Designing a helical binder for a GGDEF domain

The target is a GGDEF domain-containing protein from Solicola gregarius, possibly just one domain of it.

Target sequence: MQQLADLDPLTGLLRRGAFLAYIQDDLDLVRRRTSMPSLAMLDLDGFKEINDTIGHSAGDAVLARLAQAWTTGVRNGDVLGRYGGDEFALYMPNTSIADAYAVLRRLEQVHPDVTWSAGVTEWHGEPLGEWIERTDRAMYEDKRTRRGEAAS

The binder is a helical miniprotein of 90 residues.

Starting binder: MSEFMKKLKKRLEKADKEVRELLKELFKKDPEAAVDMIFIYMSIYGSFENVVEAGEEVEMTEEVEKKFEKAADKIMEKLRKLREKIRKLL

The target's site is mostly helical. It includes hydrophobic Phe47, Ile50, Ile54, Val62 and Val114, along with charged Glu49, Arg65, Asp113 and Arg147. Nothing here is measured in a laboratory: structures and outcomes alike are computed predictions.

Every mutation is in the binder, and each design is built on and compared with the reference, the best design so far.

Binder Phe27, in the first helix, rests on target Ser57, Ala58 and Ala61, while Met42, in the second, covers target Gly46, Phe47 and Ile50. Is binding diminished by F27M and M42S?

Prediction: Yes, greatly diminished. The new methionine keeps only Ala58, and the serine just grazes Ile50. Both cover less of the target, probably sacrificing hydrophobic burial.

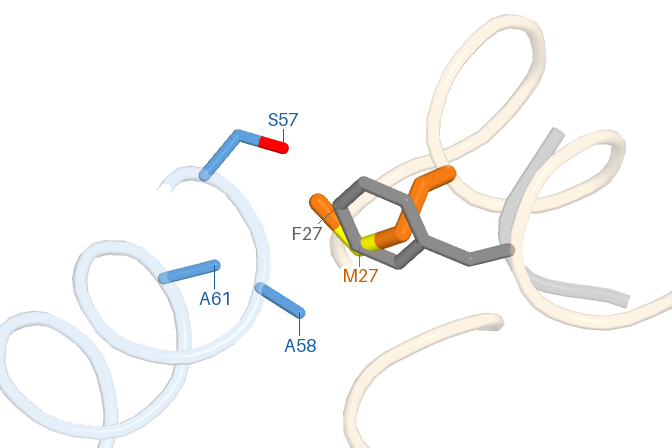
F27M near target Ser57, Ala58 and Ala61, with the old side chain gray, the new one orange and target residues blue. Here and below, any dashes link polar atoms that lie close in one sampled model; the text goes by what most predictions agree on, which may be fewer bonds.

Binder Lys24 hydrogen-bonds to target Thr53's backbone and touches Ile54. Binder Asp36 pairs with target Arg65, and Ile38 lies against target Ile50, Ile54 and Val62. Do K24A, F27L, D36E and I38T compromise binding?

Prediction: Yes, severely. No reliable bound arrangement emerges, so there are no contacts to inspect. Putting polar threonine against a hydrophobic patch is one plausible cause.

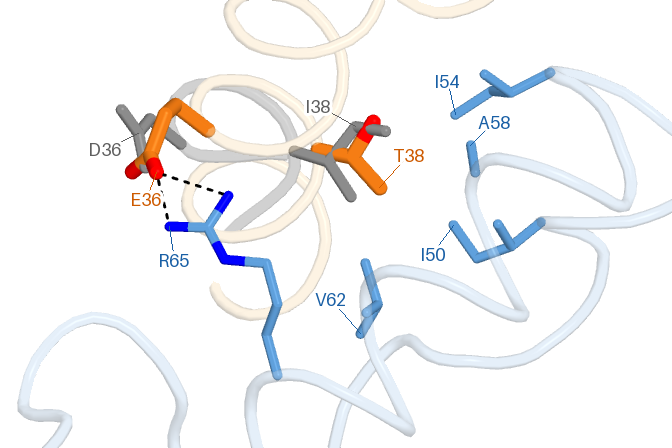
I38T and D36E with target Ile50, Ile54, Val62 and Arg65.

Binder Leu23 touches target Ile54, Tyr41 touches target Ile50, and Tyr45 hydrogen-bonds to target Glu49. What might L23I, Y41H, M42L and Y45N do to binding, if anything?

Prediction: Probably weaken it. The isoleucine keeps Ile54, but the histidine has no stable contact, the leucine misses Phe47, and the asparagine hardly reaches the target. Shorter side chains seem to leave this end underfilled.

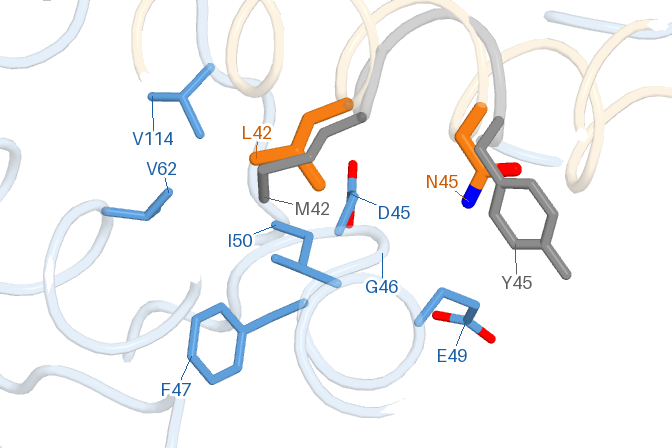
M42L and Y45N with target Gly46, Phe47, Glu49 and Ile50.

Binder Glu32 forms a salt bridge and a backbone hydrogen bond with target Arg65; the binder's own Glu49 has no steady contact. What would you expect from F27M, E32K, Y45F and E49D?

Prediction: Weaker binding, likely. The methionine again keeps only Ala58, the phenylalanine lacks the hydroxyl for hydrogen bonding to target Glu49, and the aspartate stays uninvolved. The lysine merely brushes Arg65, as might be expected of like charges.

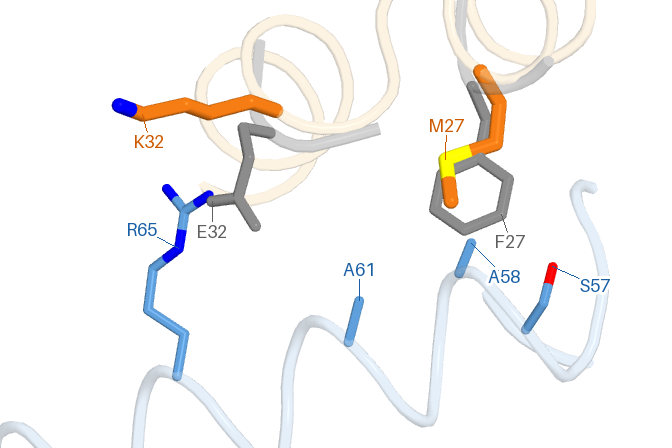
F27M and E32K with target Ser57, Ala58, Ala61 and Arg65.

Binder Arg20 leans on target Thr53, and Glu53 pairs with target Arg147. Do R20Q, E32Y, I38N and E53Q raise, lower or preserve binding?

Prediction: They lower it sharply, and the binder finds no convincing placement. The acids that paired with target arginines are gone, and an amide replaces hydrophobic Ile38; their effects cannot be separated.

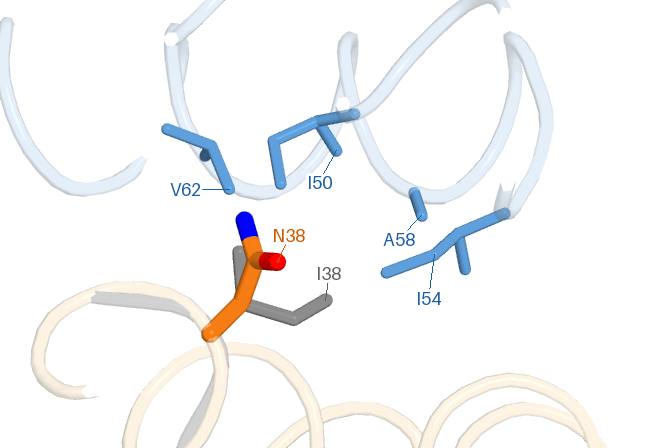
I38N, laid onto the earlier design's pose, with target Ile50, Ile54 and Val62.

Binder Ser43, in the second helix near Ile38 and Tyr45, has no lasting target contact. Is binding diminished by I38F, S43D, Y45F and E49F?

Prediction: Yes, markedly, and the complex is too uncertain to read. Phenylalanine may be too bulky at position 38, or the new aspartate may repel target Asp113.

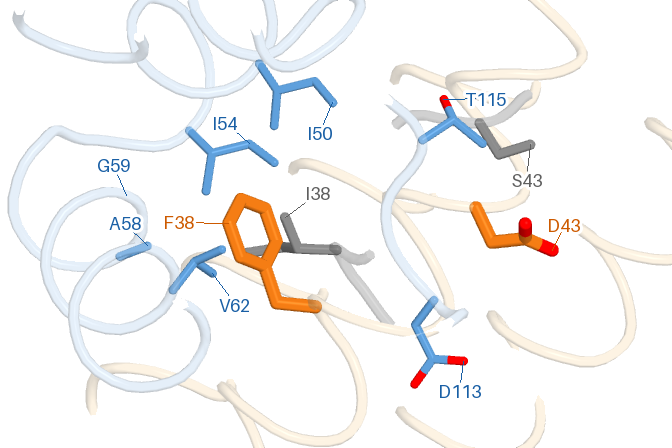
I38F and S43D with target Ile50, Ile54, Val62, Asp113 and Thr115.

Binder Asn50 touches target Ala150, away from the patch under Phe27, Ile38 and Met42. Do F27H, I38V, M42N and N50L compromise binding?

Prediction: Yes, badly, with no dependable pose. Making the central side chains smaller or more polar all at once probably removes too much hydrophobic surface.

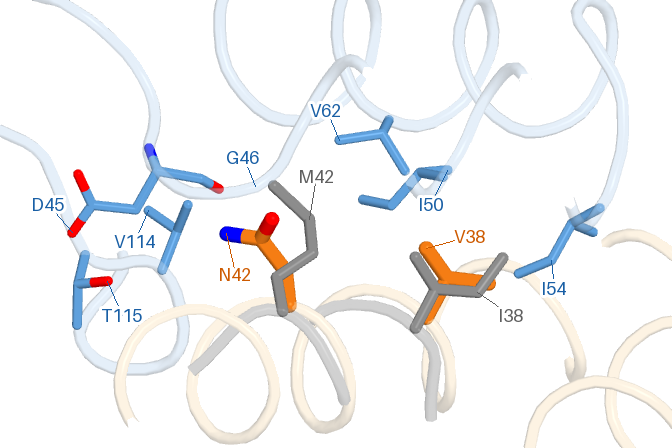
M42N and I38V with target Gly46, Ile50, Ile54 and Val62.

Binder Ala15, in the first helix, and Val64, in the third, make no steady target contact. What might A15E and V64E do to binding?

Prediction: Probably strengthen it, and this design becomes the reference. Neither glutamate engages the target, so the cause is unclear. Elsewhere, binder Phe39 gains target Leu66, Met42 gains Val62, and Val51 gains Ala150, while Phe27 loses Ala61. The helices may settle differently.

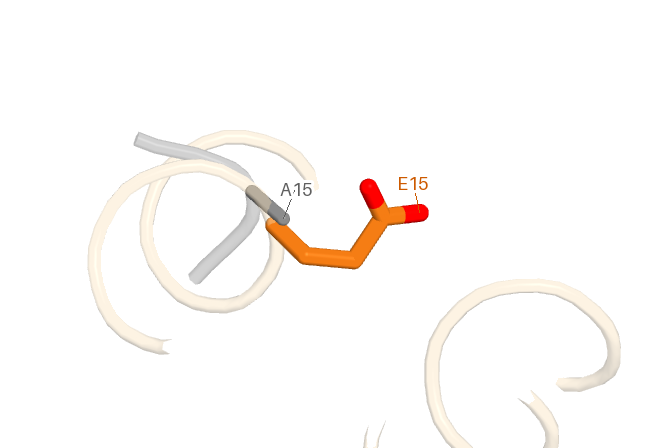
A15E, with no target residue close enough to be drawn.

Binder Asp16 sits near the like-charged target Glu49, and Glu32 now holds target Arg65 only by a backbone hydrogen bond. Binder Ser47 grazes target Ala150, and Thr61, in a loop, has no stable contact. What would you expect from D16L, E32D, S47E and T61S?

Prediction: Stronger binding, probably, and all four mutations carry forward. Binder Asp32 restores the salt bridge to Arg65, while the other new residues make no steady contact. Binder Tyr41 gains a hydrogen bond to target Glu49, and Ile40 reaches target Asp113. Less repulsion and better charge pairing could both contribute.

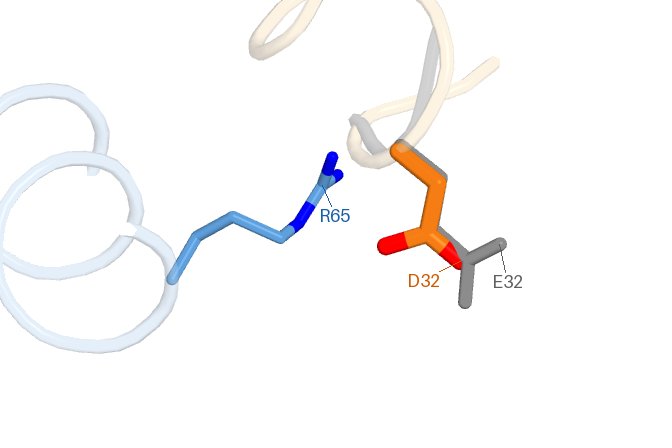
E32D with target Arg65.

Binder Val35 sits against target Ala61, Val62 and Arg65. Binder Ile40 touches target Asp113, Ala54 brushes target Arg147, and Lys74 has no steady contact. Do V35E, I40M, A54P and K74R raise, lower or preserve binding?

Prediction: They lower it. The glutamate pairs with Arg65, but binder Asp32 loses that salt bridge, and positions 40 and 54 loosen their hold. The arginine adds backbone hydrogen bonds to target Ala150 and Ser152. Burying an acid or putting proline in a helix may outweigh that gain.

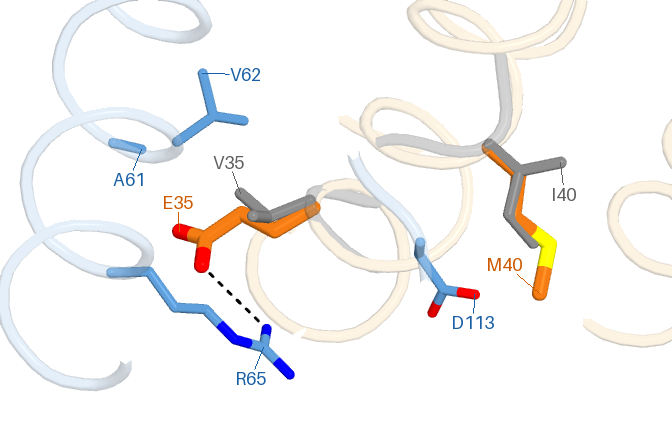
V35E and I40M with target Ala61, Val62, Arg65 and Asp113.

Binder Glu53 packs and pairs with target Arg147, whereas Lys28, Met37 and Phe48 have no stable target contact. Is binding diminished by K28E, M37E, F48Y and E53K?

Prediction: No, it is enhanced, and this becomes the reference. The lysine still lies against Arg147 without the salt bridge; the other new residues stay off the target. Binder Phe27 regains target Ala61, and Ala71 meets target Ala151. Binder Glu57 pairs with Arg147 in this design, perhaps making Glu53 dispensable, though the contacts do not clearly explain the gain.

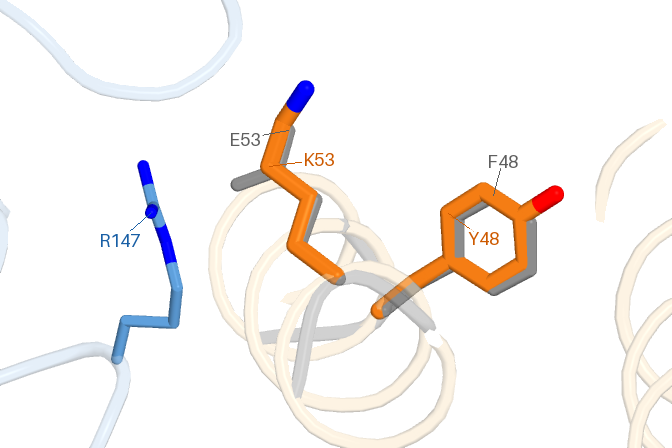
E53K and F48Y with target Arg147.

Binder Phe39 nestles among target Val62, Arg65, Leu66, His111 and Val114. Binder Leu23, Tyr45 and Val51 touch target Ile54, Glu49 and Ala150, respectively. Do L23M, F39Y, Y45N and V51L compromise binding?

Prediction: Yes, heavily. The tyrosine hydrogen-bonds to the backbone of Val62 and Leu66 but leaves Val114. The methionine keeps Ile54, the asparagine trades packing for a hydrogen bond to Glu49, and the leucine scarcely reaches Ala150. New hydrogen bonds apparently fail to repay lost packing.

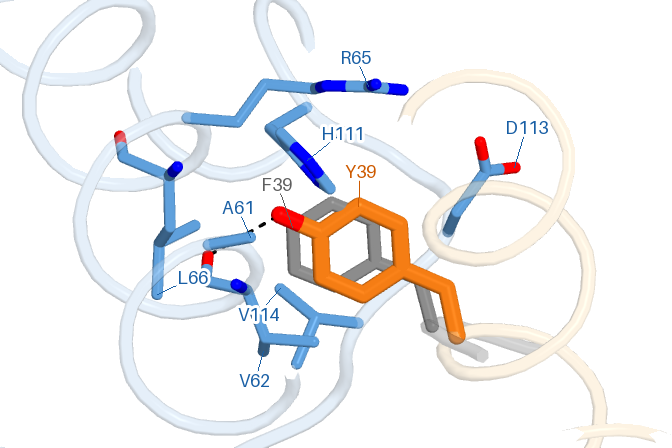
F39Y with target Val62, Arg65, Leu66, His111 and Val114.

Binder Val35 still covers target Ala61, Val62 and Arg65, and Asn50 now rests on target Arg147. What might V35D and N50K do to binding?

Prediction: Probably weaken it considerably. The aspartate pairs with Arg65 but abandons Ala61 and Val62. The lysine pairs with target Asp45 but approaches positive Arg146. As with V35E, a salt bridge seems a poor exchange for a nonpolar side chain, though the lysine may share the blame.

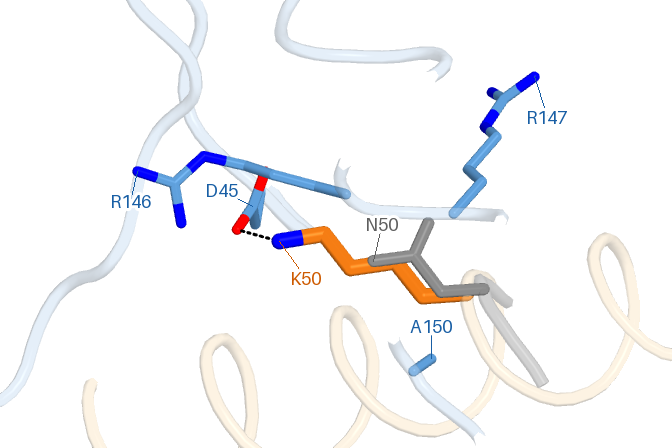
N50K with target Asp45, Arg146 and Arg147.

Binder Phe39 and Met42 flank target Val62, Val51 touches target Ala150, and Glu57 pairs with target Arg147. What would you expect from F39L, M42A, V51A and E57D?

Prediction: Much weaker binding, likely. The leucine loses target Arg65 and Leu66, Ala42 loses target Phe47 and Val62, and positions 51 and 57 disengage. Every replacement is smaller, so lost reach is a reasonable explanation.

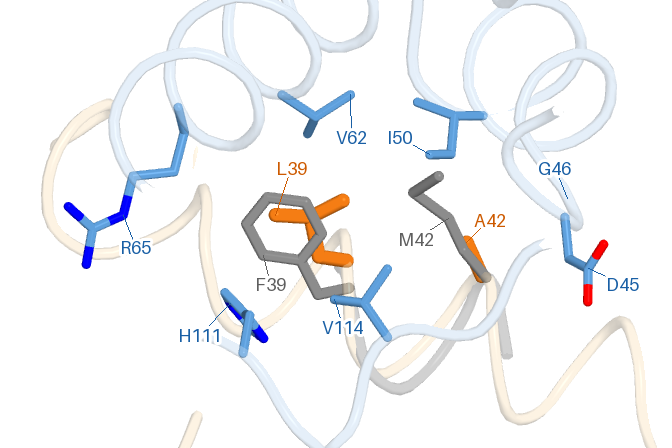
F39L and M42A with target Gly46, Ile50, Val62, His111 and Val114.

Binder Arg20 now pairs with target Glu49 besides touching Thr53, and Ile38 still meets target Ile50, Ile54 and Val62. Do R20Y and I38V raise, lower or preserve binding?

Prediction: They lower it. The tyrosine keeps Thr53 but cannot form the salt bridge. The valine retains its partners, yet binder Val35 slips off target Ala61 and Val62. Lost charge pairing or a looser fit could be responsible.

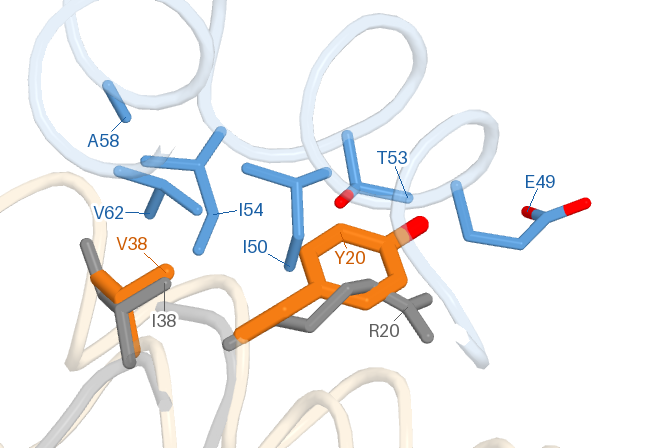
I38V and R20Y with target Glu49, Ile50, Thr53, Ile54 and Val62.

Binder Lys24 hydrogen-bonds to target Thr53 and touches Ile54, while Phe27 spans target Ser57, Ala58 and Ala61. Is binding diminished by K24Y and F27T?

Prediction: Yes, substantially. The tyrosine keeps Ile54 without the hydrogen bond, and the threonine misses Ala61. Binder Asp32 also lets go of target Arg65, suggesting that the first helix helps position the second.

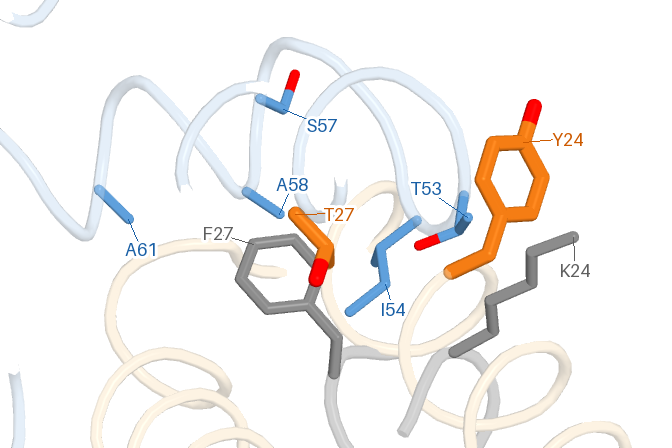
F27T and K24Y with target Thr53, Ile54, Ser57, Ala58 and Ala61.

The best design overall carries A15E, D16L, K28E, E32D, M37E, S47E, F48Y, E53K, T61S and V64E. Its modelled interface is confident, and its predicted binding is far better than the start's.

Final binder: MSEFMKKLKKRLEKELKEVRELLKELFEKDPDAAVDEIFIYMSIYGEYENVVKAGEEVEMSEEEEKKFEKAADKIMEKLRKLREKIRKLL

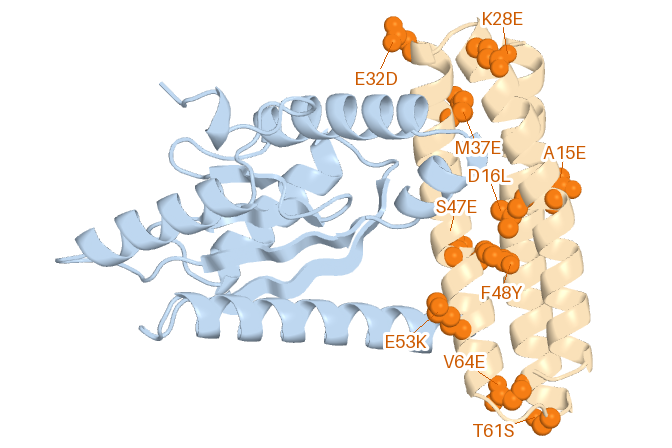
The whole final complex, with the target pale blue, the binder pale orange and the changed side chains as orange spheres.

What does this target want? Since mutations always come in groups, single-position preferences are inferences. The predictions favor keeping the binder's hydrophobic center: aromatic Phe27 over target Ala58 and Ala61, compact Val35 beside target Val62, Ile38 against target Ile50 and Ile54, long Met42 reaching target Phe47, and Phe39 by target Leu66 and Val114.

Around that center, they favor acids at binder positions 32 and 36 for target Arg65, and Glu57 for target Arg147. Binder Arg20, Tyr41 and Tyr45 suit target Glu49, while Lys24 reaches the backbone of target Thr53. The improved designs change mostly peripheral positions. The predictions argue against placing an acid near target Glu49, shrinking the central side chains, or making them polar, even for a new hydrogen bond or salt bridge.